Student: The target is Cas2, a bacterial CRISPR-associated endoribonuclease. Its site is a face of beta strands bordered by loops, and the binder is a helical minibinder of 72 residues.

Target sequence: MSDRATVISARQTYLVCYDIANDRRLKKVFKVCKNHGTHLQFSVFECDLTSRELTVLQRELKALIKQDEDQVIFVSLGPAEGRGDRVISSLGLPYSRFDAPCYVV

Starting binder: MSQEIKERAERARKDFEEIKDKYDPSSLKYKRVRLLLTTVMTILGDFEDNVSEDTMRFLVTILEAALKDLKS

This is the structural model for those sequences.
């Protein structure tokens, strides 16, 4: 009998990189990312997120971007504390769909 | 980070710089290359210790594939 109550998600640091084709959507994406992390340069943010927070950010960005014009990549930089191991991620879509709006690496 | 990965990334950067004026910057293929290249170069510049060699090799590989796709 397994009685798992709750898995506590560790914080991971993510590099969030985006290319947004429309200025109004760009401003909205910037604002969302600023709520979740620190602007580094251009369209690049560093965000310290639990898995739930990552899911929220991905959902918010997916609602804002245009799938056939915009693109976002998330790269895990490893635990937010201790900067130990890095984490792999899969691409968000199959190889044949490089025009997908979001990737997790 | 291995010298191979760094050399492949730099070669991809130079390739793109040499050809980018031939392509439509609003096209998805162009934007995909620009995004991947920005991501790779940002990591190599500031986050090299945070990303494994395997992850970087994967990113460089898909950057190279995106460049090939843009040129095709």
């Amino acid at each position: 009998m397994s009685d798992r109550a709750t898995v506590i998600s560790a914080r991971q640091t993510y590099l969030v990189c985006y290319d947004i084709a429309n200025d109004r959507r760009l401003k909205k994406v910037f604002k969302v990312c600023k709520n979740h992390g620190t602007h580094l340069q251009f369209s690049v943010f560093e965000c310290d997120l639990t898995s739930r927070e990552l899911t929220v950010l991905q959902r918010e960005l997916k609602a804002l971007i245009k799938q056939d014009e915009d693109q976002v990549i998330f790269v895990s930089l490893g635990p937010a504390e201790g900067r130990g191991d890095r984490v792999i991620s899969s691409l968000g879509l199959p190889y044949s769909r490089f025009d997908a709006p979001c990737y997790v690496v | 980070m291995s010298q191979e990965i760094k050399e492949r990334a730099e070669r991809a950067r130079k390739d793109f710089e040499e050809i980018k004026d031939k392509y439509d910057p609003s096209s998805l293929k162009y934007k995909r290359v620009r995004l991947l290249l920005t991501t790779v170069m940002t990591i190599l510049g500031d986050f090299e210790d945070n990303v494994s060699e395997d992850t970087m090799r994967f990113l460089v590989t898909i950057l190279e594939a995106a460049l090939k796709d843009l040129k095709s």

What kind of evidence do we have?

Tutor: Every structure and binding effect here is computed, and none is measured at the bench. Each trial is compared with the parent sequence, meaning the best design up to that point.

Student: What does R32I do, in the binder's second helix?

Tutor: It is predicted to diminish binding. The mutation trades a positive side chain for a branched hydrophobic one, but neither version can be placed reliably on the target, so contacts cannot tell us why. Arg32 stays.

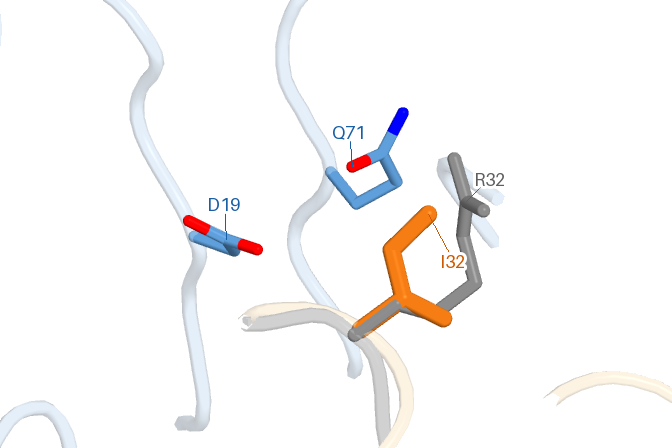
R32I near target Asp19 and Gln71, with the old binder laid onto the new pose; the old side chain is gray, the new one orange and target residues blue. The close-ups each come from a single predicted structure, whose polar contacts are dashed; only those that persist from model to model count as bonds in the text.

Student: And N50R, in the loop after that helix?

Tutor: It is expected to enhance affinity greatly, and becomes the parent sequence. The binder now has a well-defined position, where Arg50 hydrogen-bonds to target Thr13, forms a salt bridge with Glu46 and rests against Leu77. A long, positive side chain probably suits this acidic spot better than short, neutral asparagine.

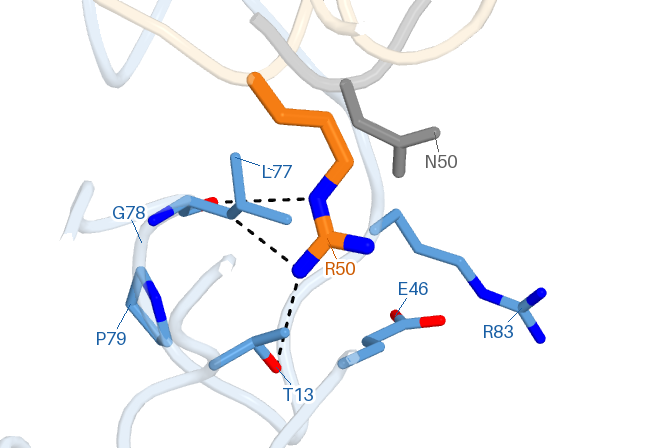
N50R beside target Thr13, Glu46 and Leu77.

Student: What about R34L, L35D, D49Q and I62K together?

Tutor: That variant is predicted to bind far worse, with no dependable placement. In the parent sequence, Arg34 pairs with target Asp19, while Leu35 nestles among target Cys17, Tyr18, Asp19, Gln71 and Ile73. Binder Asp49 and Ile62 make no lasting contact. Removing a positive partner and adding an acid near Asp19 is plausibly costly, though no single mutation can be blamed.

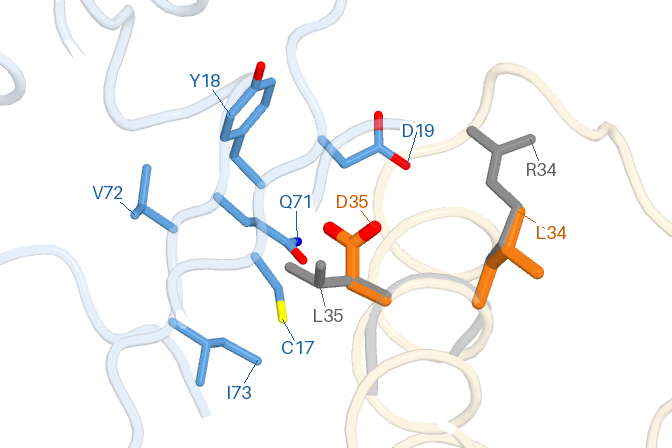
L35D and R34L laid onto the earlier design's pose, near target Cys17, Asp19 and Ile73.

Student: How does L28K fare, in the second helix?

Tutor: It underperforms in silico, so Leu28 is kept. The leucine lies against target Glu69, whereas lysine hydrogen-bonds to the backbone of Asp68. Perhaps a nonpolar side chain fits this edge better; an acidic loop does not automatically reward a nearby positive charge.

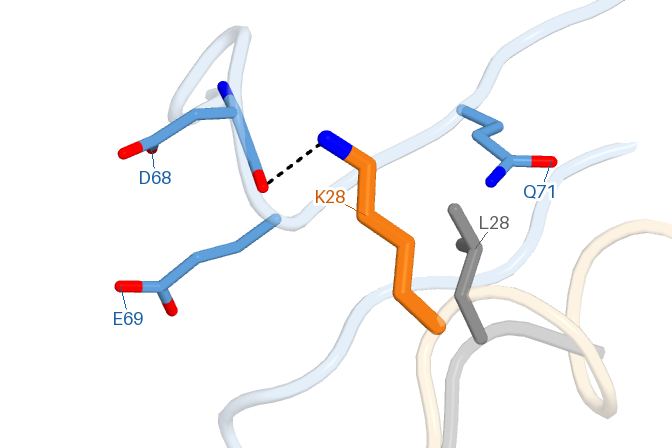
L28K beside target Asp68, Glu69 and Gln71.

Student: What happens with K31M, R32S, T39V and R50Y?

Tutor: They are expected to reduce affinity sharply, and the binding mode becomes uncertain. Binder Lys31 had touched target Asp19 and hydrogen-bonded to the Glu69 backbone, Arg32 had grazed target Gln71, and Thr39 had met target Cys17. Arg50 had supplied the salt bridge to target Glu46. Losing positive charges beside an acidic surface may matter, but the effects are entangled.

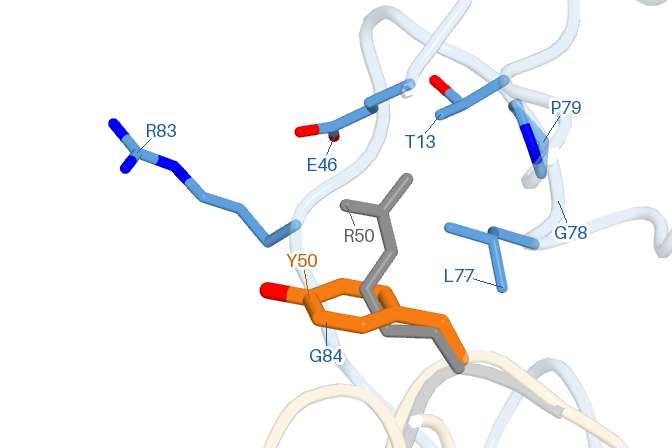
R50Y laid onto the earlier design's pose, near target Thr13, Glu46 and Leu77.

Student: And I62Q, in the third helix?

Tutor: It is predicted to boost binding and is carried forward. Neither isoleucine nor glutamine holds a steady contact with the target. Elsewhere, binder Arg50 gains a hydrogen bond to the backbone of target Pro79, and Leu35 loses its contact with target Asp19. These indirect changes offer no clear explanation.

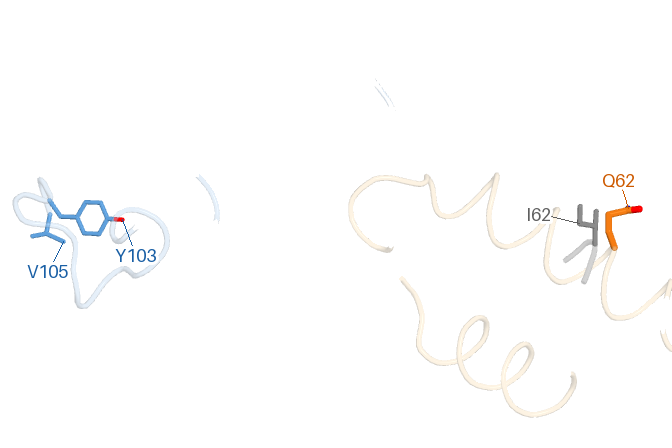
I62Q with target Tyr103 and Val105.

Student: What comes of R32S, L36Q, R50L and V51H?

Tutor: The combination underperforms heavily in silico and has no trustworthy docked position. Binder Arg50 had hydrogen-bonded to target Thr13 and the backbones of Leu77 and Pro79, which a leucine side chain cannot do. Binder Leu36 had leaned on target Ile73, while Arg32 and Val51 only brushed the surface. Lost charge and lost hydrophobic contact could both contribute.

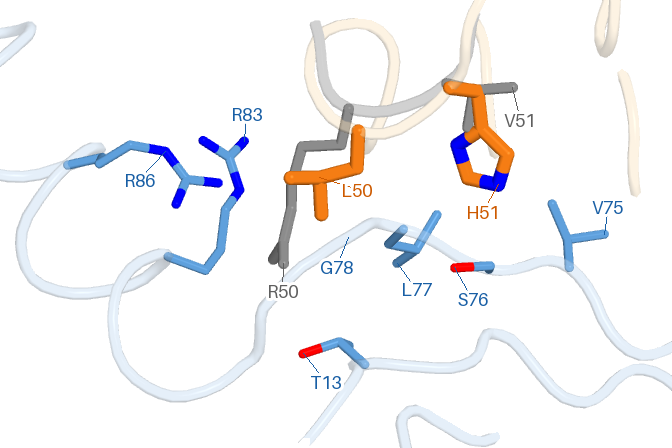
R50L and V51H laid onto the earlier design's pose, near target Thr13, Val75 and Leu77.

Student: What does K31R do, in the second helix?

Tutor: This variant is predicted to bind better and becomes the parent sequence. Like lysine, Arg31 touches target Asp19 and hydrogen-bonds to the Glu69 backbone, but it adds a salt bridge to Asp19 and contact with Ala21. The binder shifts, and its Leu35 meets Asp19 again. Arginine's broad guanidinium group probably serves both polar partners more easily than lysine's single amine.

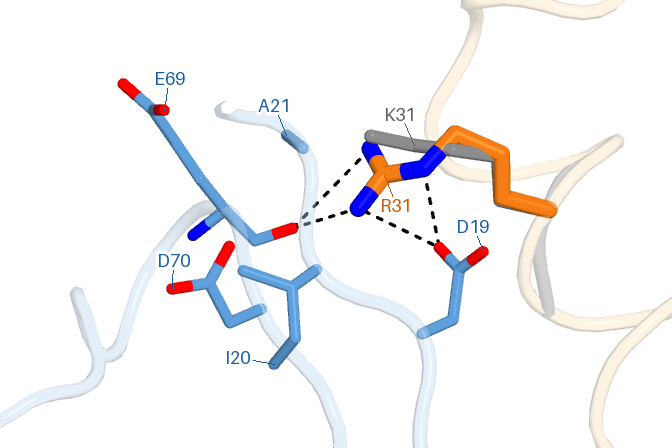
K31R near target Asp19, Ala21 and Glu69, with the old binder laid onto the new pose.

Student: How about R31L, R32H, D54T and L59F?

Tutor: They are predicted to diminish binding severely, leaving no reliable model of the complex. Leucine cannot reproduce the polar links from Arg31 to target Asp19 and Glu69. Binder Arg32 was marginal, and Asp54 and Leu59 had no stable contacts, so R31L is the natural suspect, although this trial does not isolate it.

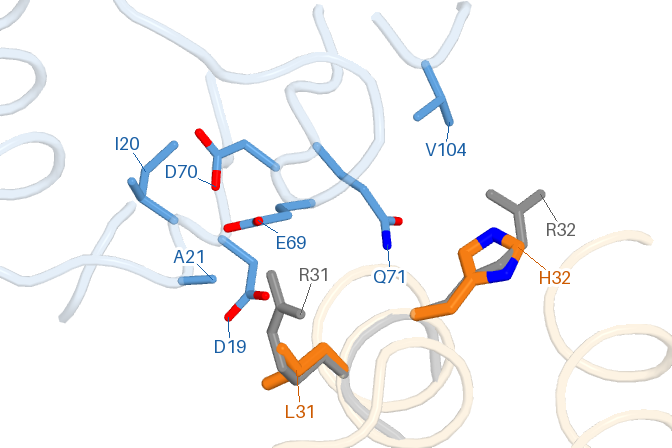
R31L and R32H laid onto the earlier design's pose, near target Asp19, Glu69 and Gln71.

Student: And I43L, D46R, D54E and M56A?

Tutor: The set outperforms the parent sequence in silico, and all four are carried forward. In the second helix, Leu43 covers target Leu15 and Val75 as isoleucine did, and Arg46 reaches target Leu40 where aspartate had no regular partner. Positions 54 and 56, in the third helix, make no consistent contact before or after. Binder Arg50 also gains packing and a hydrogen bond at target Thr13, and Val51 settles against target Leu77. A closer fit over the hydrophobic strands may explain the gain, but the credit belongs to the group.

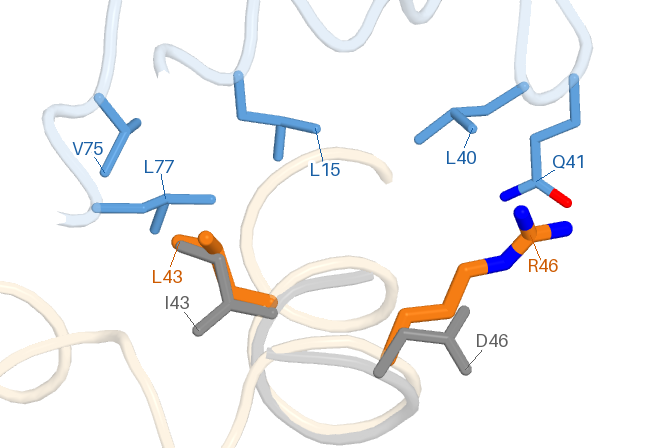
I43L and D46R beside target Leu15, Leu40 and Val75.

Student: What does A65E do, in the third helix?

Tutor: Predicted binding is about the same, so Ala65 stays. Neither residue engages the target steadily. Binder Leu59 picks up a contact with target Val75, without evident benefit.

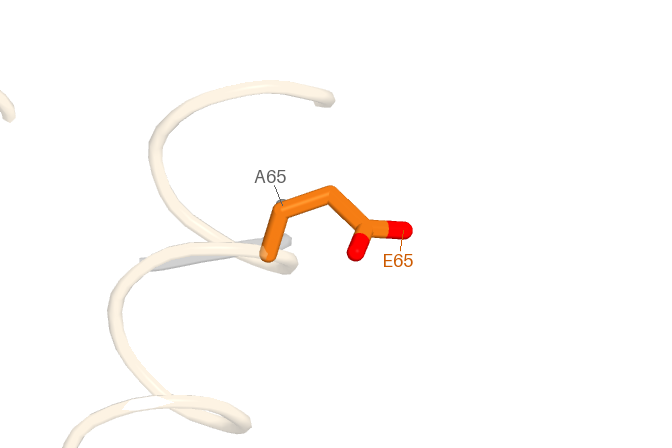
A65E, with no target residue close enough to be drawn.

Student: What about R31K, L35F, L43F and R46F?

Tutor: Together they are expected to reduce affinity greatly, and the binder's placement becomes doubtful. Arg31 reverts to the less favored lysine. Phenylalanines replace Leu35 by target Cys17 and Ile73, Leu43 by target Leu15 and Val75, and Arg46 by target Leu40. The rings may be too bulky, though their individual effects are unknown.

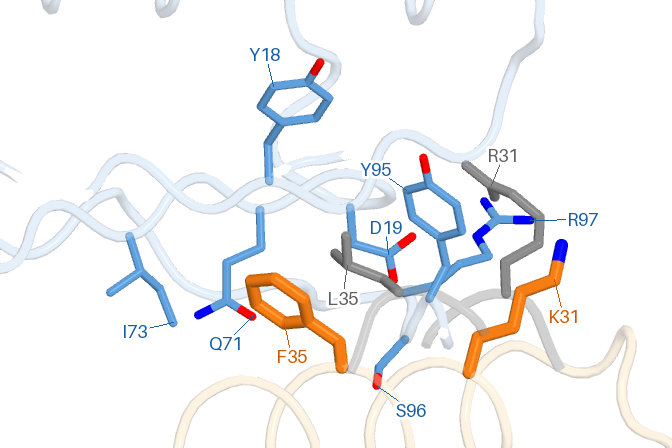
L35F and R31K with target Tyr18, Asp19, Gln71 and Ile73.

Student: And L28I?

Tutor: Expected affinity is essentially unchanged, and Leu28 remains. Isoleucine only skims target Asp68 and Glu69, where leucine sat against Glu69. Snug packing here therefore seems dispensable, even though lysine was disfavored.

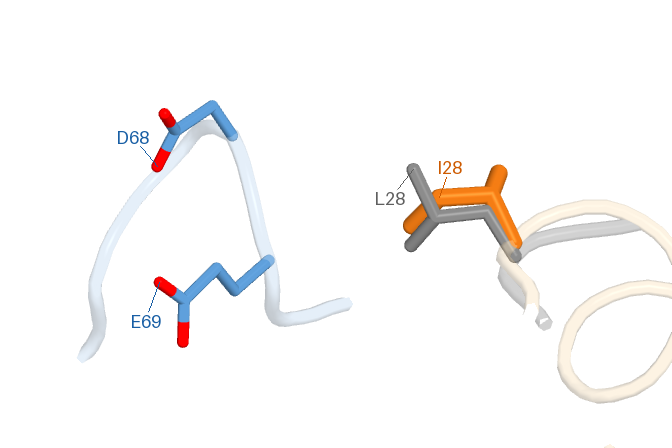
L28I beside target Asp68 and Glu69.

Student: How does R31N fare?

Tutor: It is predicted to bind far worse. Asn31 still touches target Asp19, but loses the salt bridge, the Ala21 contact and the hydrogen bond to the Glu69 backbone. Contacts shift elsewhere, including a salt bridge gained between binder Arg50 and target Glu46, without compensating. Asparagine presumably lacks both the reach and the charge.

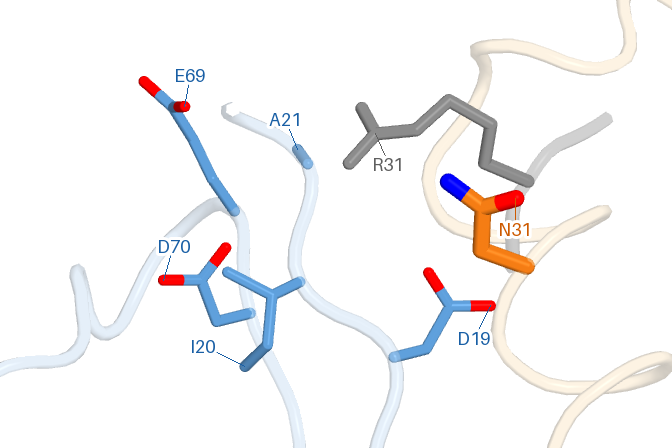
R31N beside target Asp19, Ala21 and Glu69.

Student: What happens with R31Y, R34H, L35Q and V51M?

Tutor: This variant underperforms by a wide margin in silico, with no convincing arrangement on the target. It replaces both arginines that paired with target Asp19, turns the well-packed Leu35 polar, and changes Val51, which lay against target Leu77. Any of these could contribute.

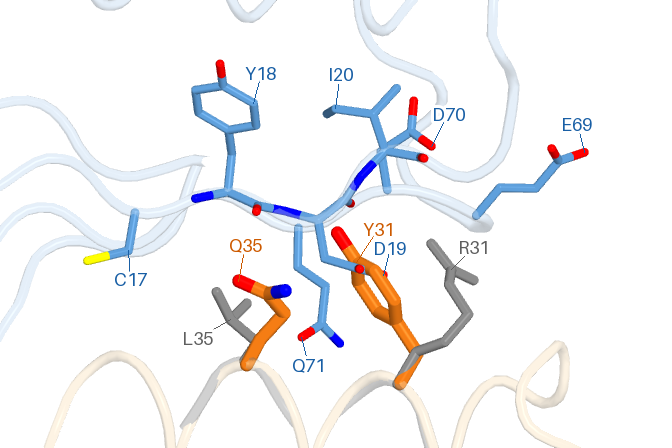
R31Y and L35Q laid onto the earlier design's pose, near target Cys17, Asp19 and Glu69.

Student: What does R32T do?

Tutor: It performs about equally in silico, so Arg32 is retained. Arginine scarcely reaches target Gln71, while threonine contacts Tyr95. Binder Arg50 gains a backbone-to-backbone hydrogen bond with target Gly84, and Leu28 loses contact with target Glu69, with no clear net effect.

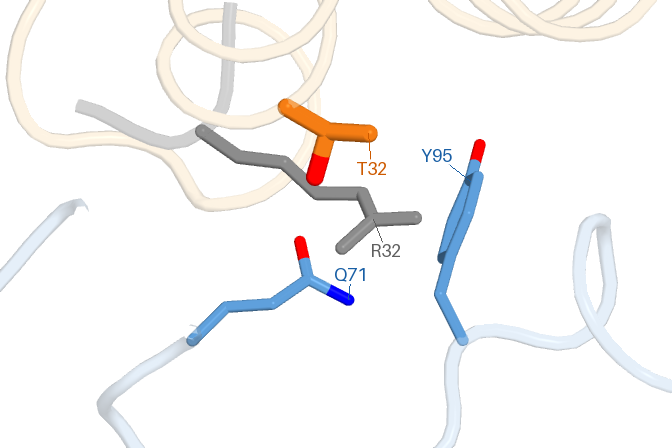
R32T with target Gln71 and Tyr95.

Student: And R50K?

Tutor: Predicted affinity holds roughly level, and Arg50 stays. Arginine hydrogen-bonds to target Thr13 and the Pro79 backbone and lies against Thr13 and Leu77, whereas lysine makes only glancing contact with Glu46 and Leu77. This suggests that length and positive charge matter more here than those particular hydrogen bonds.

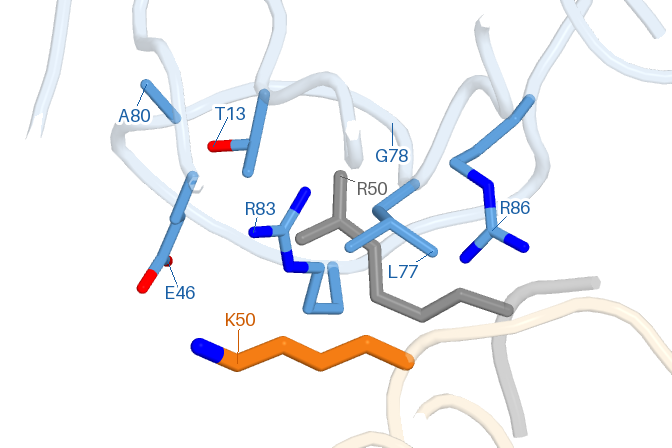
R50K beside target Thr13, Glu46 and Leu77.

Student: What about R31Y by itself?

Tutor: It is predicted to diminish binding strongly. Tyrosine preserves the packing against target Asp19 and Ala21, but loses the salt bridge and the hydrogen bond to the Glu69 backbone. As with asparagine, contact without those polar links appears insufficient.

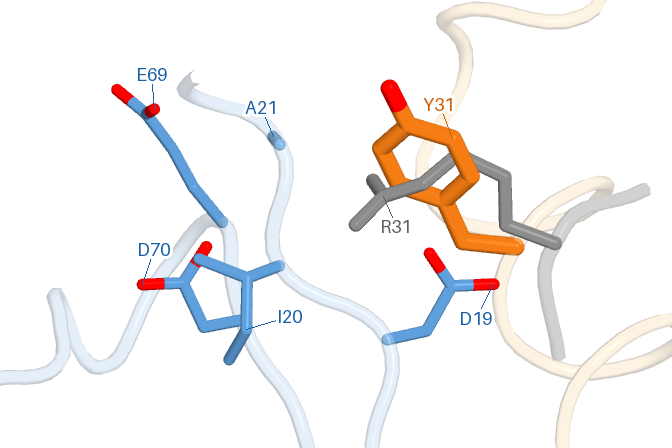
R31Y beside target Asp19, Ala21 and Glu69.

Student: Which design comes out best overall?

Tutor: The one carrying K31R, I43L, D46R, N50R, D54E, M56A and I62Q. It is predicted to bind far better than the start, with a confidently modelled interface.

Its sequence: MSQEIKERAERARKDFEEIKDKYDPSSLKYRRVRLLLTTVMTLLGRFEDRVSEETARFLVTQLEAALKDLKS

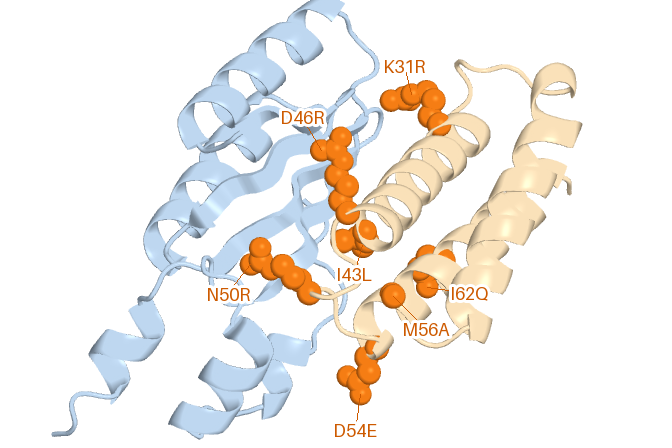
The whole final complex, with the target pale blue, the binder pale orange and side chains that differ from the start as orange spheres.

Student: So what does this target want from a binder?

Tutor: The predictions favor a helix that lays hydrophobic side chains across the strands, with positive charges near the target's acids. The clearest preference is arginine at binder position 31, linking target Asp19 and the Glu69 backbone, with Arg34 also pairing with Asp19. Loop position 50 favors a long, positive residue, either arginine or lysine.

Between them, binder Leu35 and Thr39 cover target Cys17, Leu43 meets target Leu15 and Val75, and Thr42 hydrogen-bonds to target Gln41. Binder Arg46, Phe47 and Val51 extend the packing over the target's Leu40 and Leu77 patch. These roles rest on modelled contacts and, at most, grouped mutations, so they are less certain.

The predictions argue against asparagine or tyrosine at 31, lysine at 28 and, in the starting sequence, isoleucine at 32. More tentatively, they disfavor combinations that put polar or aromatic residues at 35 or strip positive charge from the interface.